Sequence variants of a nanobody designed against a Shewanella orphan protein

The target is an orphan protein from Shewanella, with the sequence: MKLSVSNHTSNLYAKYVNVLACGDKPVSVFKLQEFTQDLAECQLLLNDFKWDDWYQNSHLVDSPEYIADASLHECQLLLTAMTRLERFSPGVMDNMRRQGVLIAILERCNNFSVKLAC

The starting binder is a nanobody (VHH), numbered sequentially along its chain: EVQLLESGGGEVQPGGSLRLSCAASGFTVSDYDMSWYRQAPGKQREWVSTILSDGTTLYAESVKGRFTISRDNAKNTLYLQMSSLRAEDTAVYYCAKSNGSSPLSPLREPRYWGQGTLVTVKP

The predicted pose of the binder on its target:
Amino acid sequence: MKLSVSNHTSNLYAKYVNVLACGDKPVSVFKLQEFTQDLAECQLLLNDFKWDDWYQNSHLVDSPEYIADASLHECQLLLTAMTRLERFSPGVMDNMRRQGVLIAILERCNNFSVKLAC
Amino acid sequence: EVQLLESGGGEVQPGGSLRLSCAASGFTVSDYDMSWYRQAPGKQREWVSTILSDGTTLYAESVKGRFTISRDNAKNTLYLQMSSLRAEDTAVYYCAKSNGSSPLSPLREPRYWGQGTLVTVKP
Repeated sequence: MKLSVSNHTSNLYAKYVNVLACGDKPVSVFKLQEFTQDLAECQLLLNDFKWDDWYQNSHLVDSPEYIADASLHECQLLLTAMTRLERFSPGVMDNMRRQGVLIAILERCNNFSVKLAC
Repeated sequence: EVQLLESGGGEVQPGGSLRLSCAASGFTVSDYDMSWYRQAPGKQREWVSTILSDGTTLYAESVKGRFTISRDNAKNTLYLQMSSLRAEDTAVYYCAKSNGSSPLSPLREPRYWGQGTLVTVKP
């Protein structure tokens, strides 16, 4: 496997599972920025991101079922699209947190670490 | 009732230009993210461009630098200016309105679509 998600994905889940829990209580912009930096360090943000790929896969946000079975690349697309959109439409990341999307992605990524013998 | 009516399609030679229009009624265009999609025969519908409610524009890589999305709030109309057209741009072009005015709109497939306008770029 050429793409390697670092062992940091399991640490990422542990670090953020309580902070990013879904619900209506807001999380600070500073904490969301820290999360975004950690995503980049874990190689969960794509360098060659294209909006074409996102719009062909936008159904990923419609159902937790889609995220639960998502590939590593699909998780990366979703996270990258959110972080890119946050620059233009502030509140995207917190909206995804409130809908449980961020936690679903972290849970899915945690499974990749185990399956990759990380 | 939300209505979207595309116009401006037609036949054009490679390298040519066309301007597509999407007249909207039942909502204010500038309050929503608005998009163009296209569907070539036998292919899936693909995203072309989006203008966010704040005016930010996004483009598919295949059209970046050749297509320009814009809107005219006085006419409540969305536009797609297409230039340097290629044979692979041949498709039915659809105007689409976001599901709501929330930050989630750019992450979701639009719910409201026009009937489309055909653009044919002769080989």

Every structure and every effect on binding described here comes from a predictive model, and should be read as a plausible estimate rather than a measurement.

The first mutant carries L52N in CDR2 of the binder and scores below the starting design, which remains the template, meaning the best design so far and the parent of the next mutant. Asparagine is close to leucine in size but replaces a hydrocarbon tip with a polar amide. Neither design is placed reliably on the target, so the decline cannot be traced to a contact.

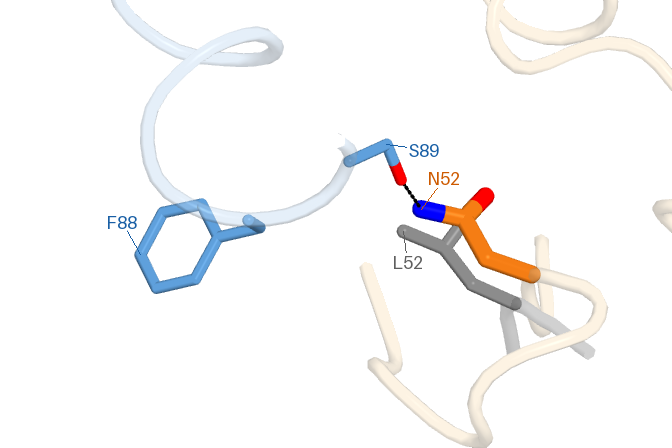
Binder mutation L52N near target F88 and S89, with the old side chain in gray, the new one in orange and target residues in blue. In every panel, a dashed line is a polar contact in that particular model; the text counts only contacts that most of the models share.

T50M/L107W is also inferior to the template by the score. Both mutations add hydrophobic bulk, the first in CDR2 and the second in CDR3. The binding mode is uncertain before and after, and the two effects cannot be separated.

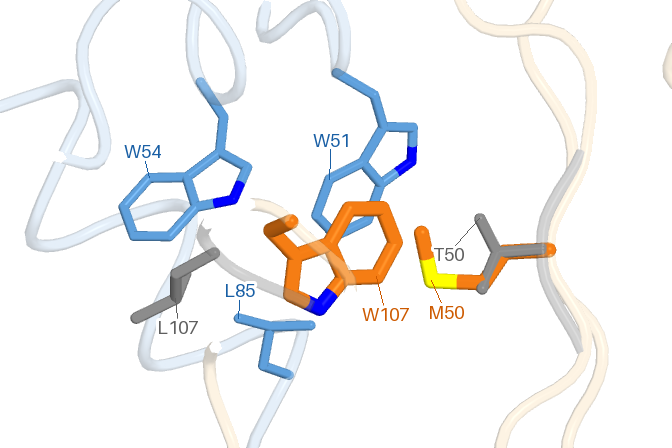
Binder mutations T50M/L107W with target W51, W54 and L85, the old binder superimposed on the new pose.

With T56I in CDR2, the score is essentially unchanged and the template is kept. Isoleucine retains the branched shape of threonine while giving up its hydroxyl, and the model still finds no convincing way to dock the binder.

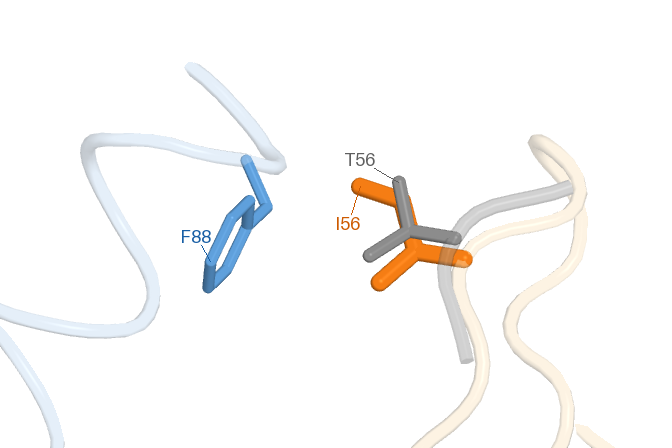
Binder mutation T56I beside target F88.

L52V/L104N is predicted to diminish binding. It shortens a leucine in CDR2 and makes one in CDR3 polar. Having less hydrophobic surface to bury could be the cost, but without a dependable structure this is conjecture, and neither mutation is retained.

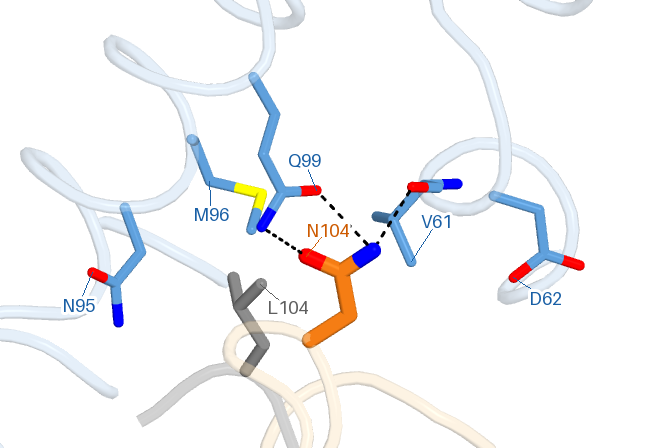
Binder mutation L104N with target V61, D62, N95, M96 and Q99.

The CDR2 double mutant D54T/T56S scores far above the starting design and becomes the template. The binder now adopts a well-defined pose, in which its S56 lies against target F88 and its T54 grazes the same residue. A carboxylate is costly to strip of water beside a nonpolar ring, so removing the aspartate may let the loop approach, while the smaller serine may give the ring more room. The gain belongs to the pair, since neither mutation is tested alone.

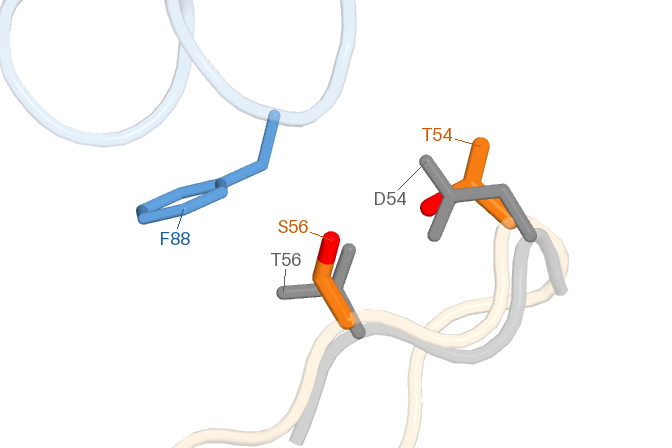
Binder mutations D54T/T56S beside target F88.

On this template, T54Y/P103D is predicted to destabilize the complex severely. Before the change, binder T54 lightly touches target F88, and P103 in CDR3 rests on target G91 and V92; afterwards, the binder can no longer be positioned with confidence. Aspartate puts a charge where a rigid, nonpolar ring meets the target, and tyrosine may be too large for position 54. Either could account for the loss, and both are discarded.

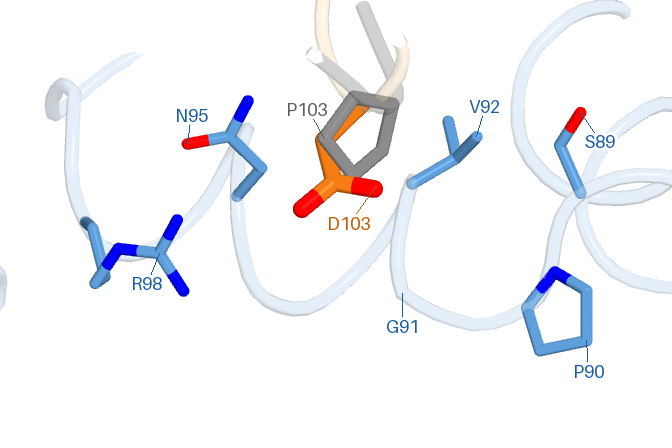
Binder mutation P103D with target S89, P90, G91, V92, N95 and R98.

The modelled interaction gets weaker with R108S/E109D in CDR3. In the template, binder R108 lies along target V61 and forms a salt bridge with target D62, whereas the short serine offers only a hydrogen bond to D62. Binder E109 just reaches target S58, and its replacement has no persistent partner. The pose also moves: binder T50 and L58 meet target Y55 and binder L52 meets target L85, while binder E61, P103 and L104 lose their packing on target K50, G91 and N95, respectively. Losing the reach and charge of arginine is a plausible cause, although the second mutation and the rearrangement complicate that reading.

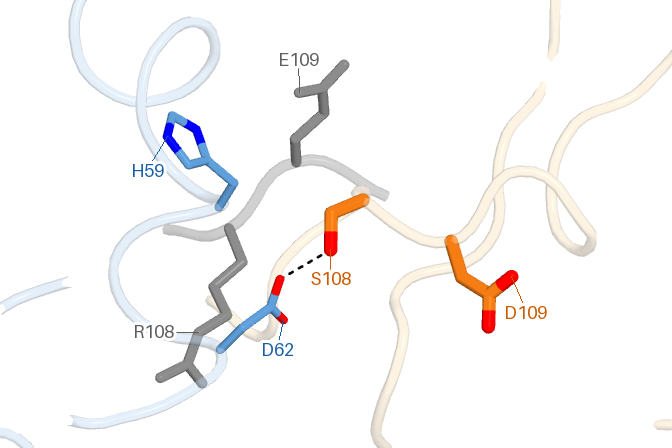
Binder mutations R108S/E109D with target H59 and D62, the old binder superimposed on the new pose.

L104R/R108Y likewise scores below the template. Binder L104 sits against target N95 and M96, but arginine in its place finds no lasting contact. Tyrosine at 108 spreads over target V61, D62, S63 and P64, at the price of the salt bridge. The binder again shifts, bringing its T50 onto target Y55 and its T54 onto target S89, with a hydrogen bond from T54 to the backbone of target F88. Meanwhile, binder E61 leaves target K50, and binder P103 leaves target G91 and V92. The new contacts apparently fail to repay those given up.

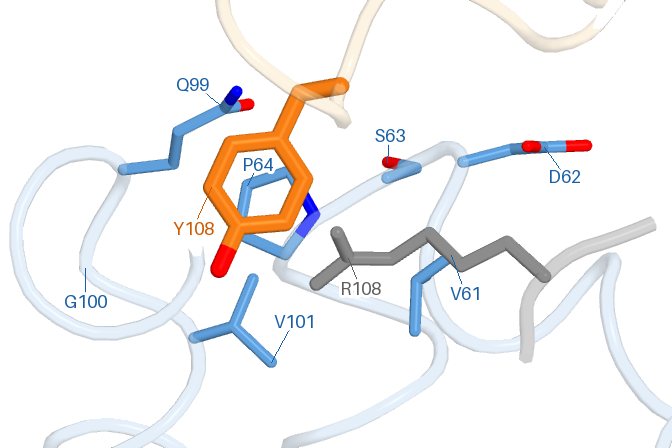
Binder mutation R108Y with target V61 to P64 and Q99 to V101, the old binder superimposed on the new pose.

N99D leaves predicted binding about where it was and is not carried forward. Neither asparagine nor aspartate at this CDR3 position engages the target consistently, which probably explains why the added negative charge is tolerated.

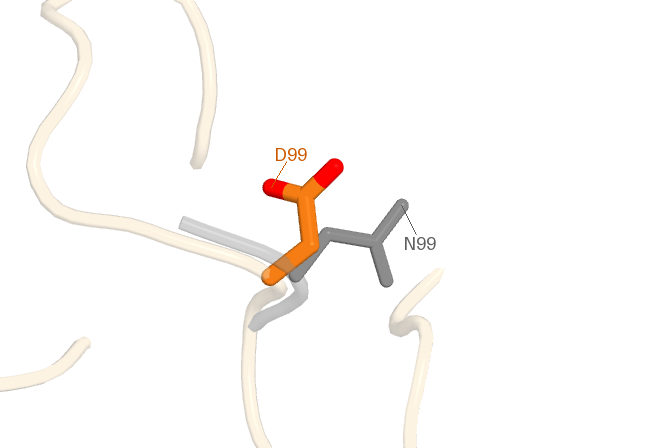
Binder mutation N99D, with no target residue near enough to be drawn.

By the score, E109P is inferior to the template. Proline packs against target S58, which the binder's glutamate only brushes, so the contacts do not explain the decline. One possibility is that proline, which restricts the backbone and lacks an amide hydrogen, strains this part of CDR3.

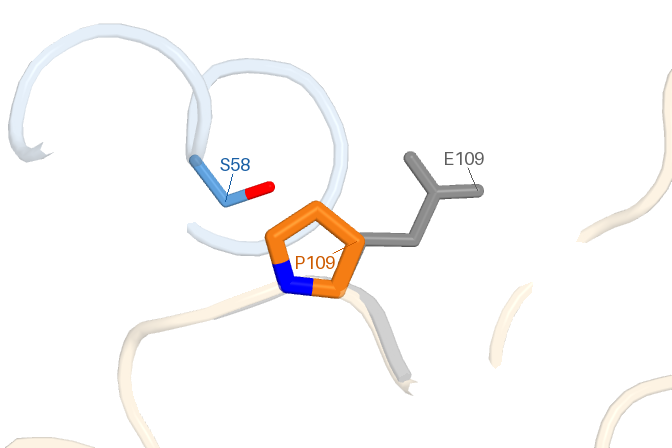
Binder mutation E109P beside target S58.

P106F is predicted to diminish binding sharply. Binder P106 contacts target L85 and hydrogen-bonds through its backbone to target Y55. Phenylalanine touches target W51, Y55 and L85, and binder R108 gains a hydrogen bond to the backbone of target V61, but the bond to Y55 disappears. Although an aromatic ring seems chemically suited to these neighbours, its bulk may hold the loop backbone away from its polar partner. The template stays as it is.

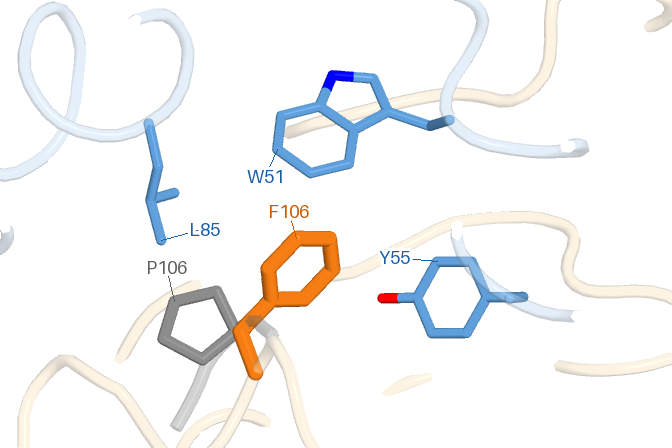
Binder mutation P106F with target W51, Y55 and L85.

The mutant L107W/E109T has a weaker modelled interaction than the template. Binder L107 nestles among target W51, W54, V61 and L85, with a backbone hydrogen bond to W54. Tryptophan exchanges target W51 for V92 and M96, and its backbone bonds to target S58 instead. Threonine at 109 only skims target S58, H59 and D62. Nearby, binder S102 gains a hydrogen bond to target S89, but binder L104 loses target M96 and binder P106 loses its bond to target Y55. This suggests that the large indole displaces the loop's backbone hydrogen bonds, though E109T may share the responsibility.

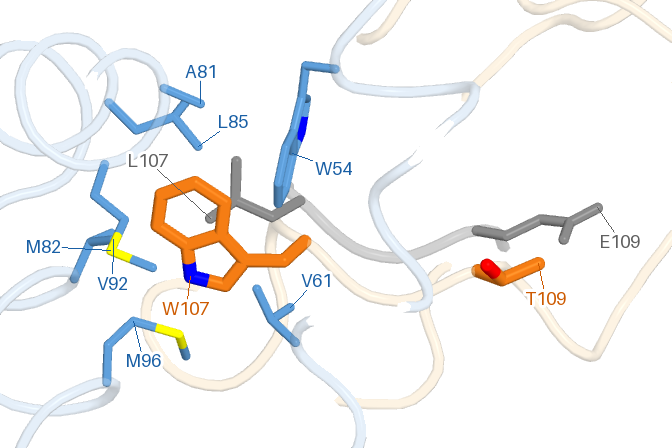
Binder mutations L107W/E109T with target W54, V61, A81, M82, L85, V92 and M96.

P106A is predicted to stabilize the complex, and it joins D54T/T56S in the template. Alanine preserves both the backbone hydrogen bond to target Y55 and the contact with target L85. Elsewhere, binder L52 comes to rest on L85 as well, while binder L107 parts from target V61. Since position 106 keeps the same partners, the benefit may come from a less constrained backbone settling more comfortably. Taken with P106F, the result suggests that replacing the proline helps when the new side chain is small.

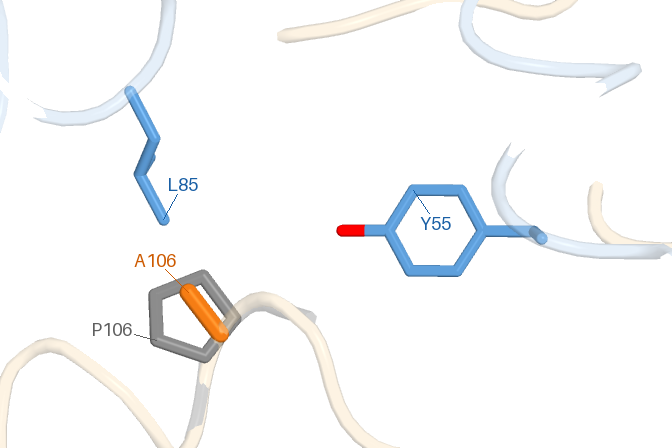
Binder mutation P106A with target Y55 and L85.

L58F in CDR2 scores below the updated template. The binder's leucine contacts target W51, and phenylalanine keeps that partner while extending to target L85 and F88. The contacts alone give no reason for the drop; perhaps the rigid ring crowds a space that leucine fills adequately. Leucine is retained.

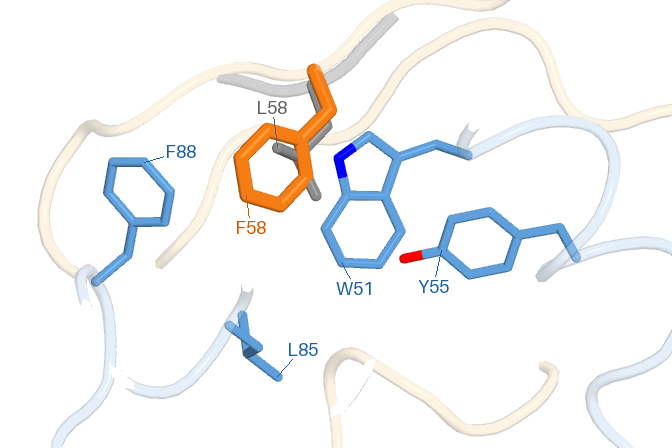
Binder mutation L58F with target W51, Y55, L85 and F88.

L104G is predicted to boost binding and is added to the template. Leucine packs against target N95 and M96, whereas glycine makes only glancing contact with target L85, V92 and M96. The gains appear along the rest of CDR3: the backbone of P103 hydrogen-bonds to target N95, L107 reaches target M82, and R108 hydrogen-bonds to the backbone of target V61. Framework residue W47 loses its contact with target D52. Glycine, with no side chain and unusual backbone freedom, probably lets its neighbours fit more closely, an advantage that the asparagine and arginine in earlier double mutants would not offer.

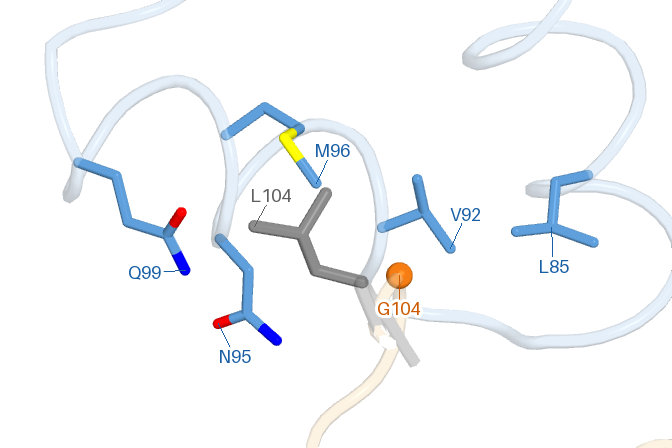
Binder mutation L104G with target L85, V92, N95, M96 and Q99.

D31S/R108F scores about level with the template and is not adopted. Position 31 in CDR1 has no regular contact with the target as either residue. Binder R108 packs against target V61, hydrogen-bonds to its backbone and to target Q99, and pairs with target D62. Phenylalanine trades this polar network for nonpolar contacts with target W54, V61, P64 and M96, while binder E109 ends up near the like charge of D62. If D31S is as inert as it looks, hydrophobic packing can roughly substitute for the salt bridge and hydrogen bonds.

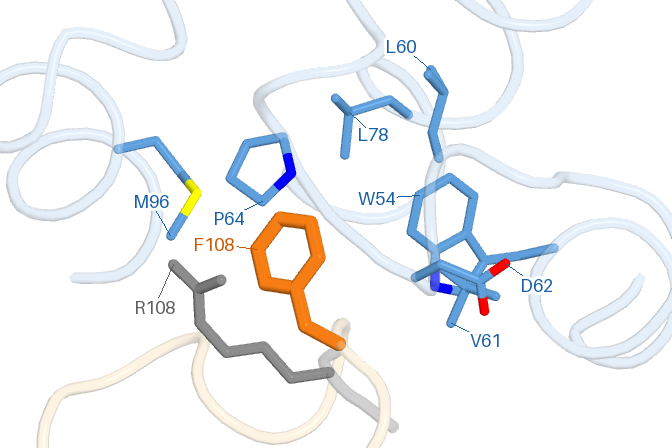
Binder mutation R108F with target W54, L60, V61, D62, P64, L78 and M96.

The best design overall is therefore D54T/T56S/L104G/P106A, which scores far above the starting nanobody and has a confidently predicted interface. Its sequence is: EVQLLESGGGEVQPGGSLRLSCAASGFTVSDYDMSWYRQAPGKQREWVSTILSTGSTLYAESVKGRFTISRDNAKNTLYLQMSSLRAEDTAVYYCAKSNGSSPGSALREPRYWGQGTLVTVKP

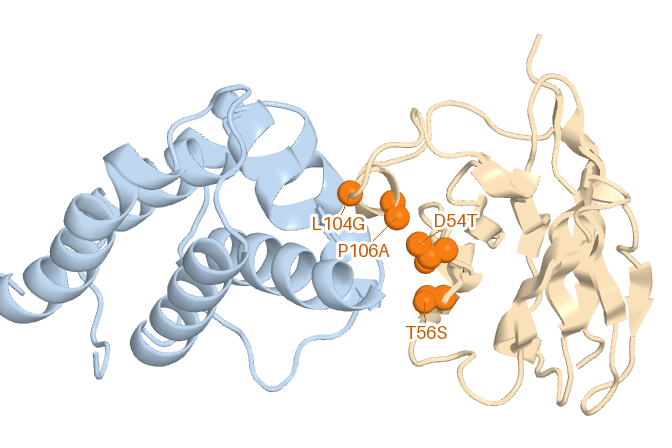
The whole final complex, with the target in pale blue, the binder in pale orange and the side chains that differ from the start as orange spheres.

The predictions favor a binder that lays CDR3 closely against a largely helical, hydrophobic face of the target. At the centre, binder L107 contacts target W51, W54, A81, M82 and L85, and the backbones of binder A106 and L107 hydrogen-bond to target Y55 and W54, respectively. Small residues appear to support this arrangement, with glycine preferred at 104 and alanine at 106. Binder P103 provides a compact nonpolar surface for target P90, G91 and V92, along with a backbone bond to target N95. At 108, arginine suits target V61, D62 and Q99, although phenylalanine seems a comparable alternative.

In CDR2, the favored pattern is a pair of small, uncharged residues flanked by leucines, all gathered around target F88. Binder T54 hydrogen-bonds to its backbone and S56 packs against it, while L52 and L58 link it to target L85 and W51, respectively. The framework extends the interface, with W47 on target W51 and Y55 and E61 on target K50 and D52, despite the like charge of the latter; neither position is varied here.

The predictions argue against phenylalanine at binder positions 58 and 106, asparagine at 52 and proline at 109. They also disfavor tryptophan at 107, aspartate or tyrosine at 54, aspartate at 103 and serine or tyrosine at 108, though that evidence comes only from paired mutations. On this target, a side chain that touches more residues often scores lower, and the modelled complex does best when the loops have room to make their backbone hydrogen bonds.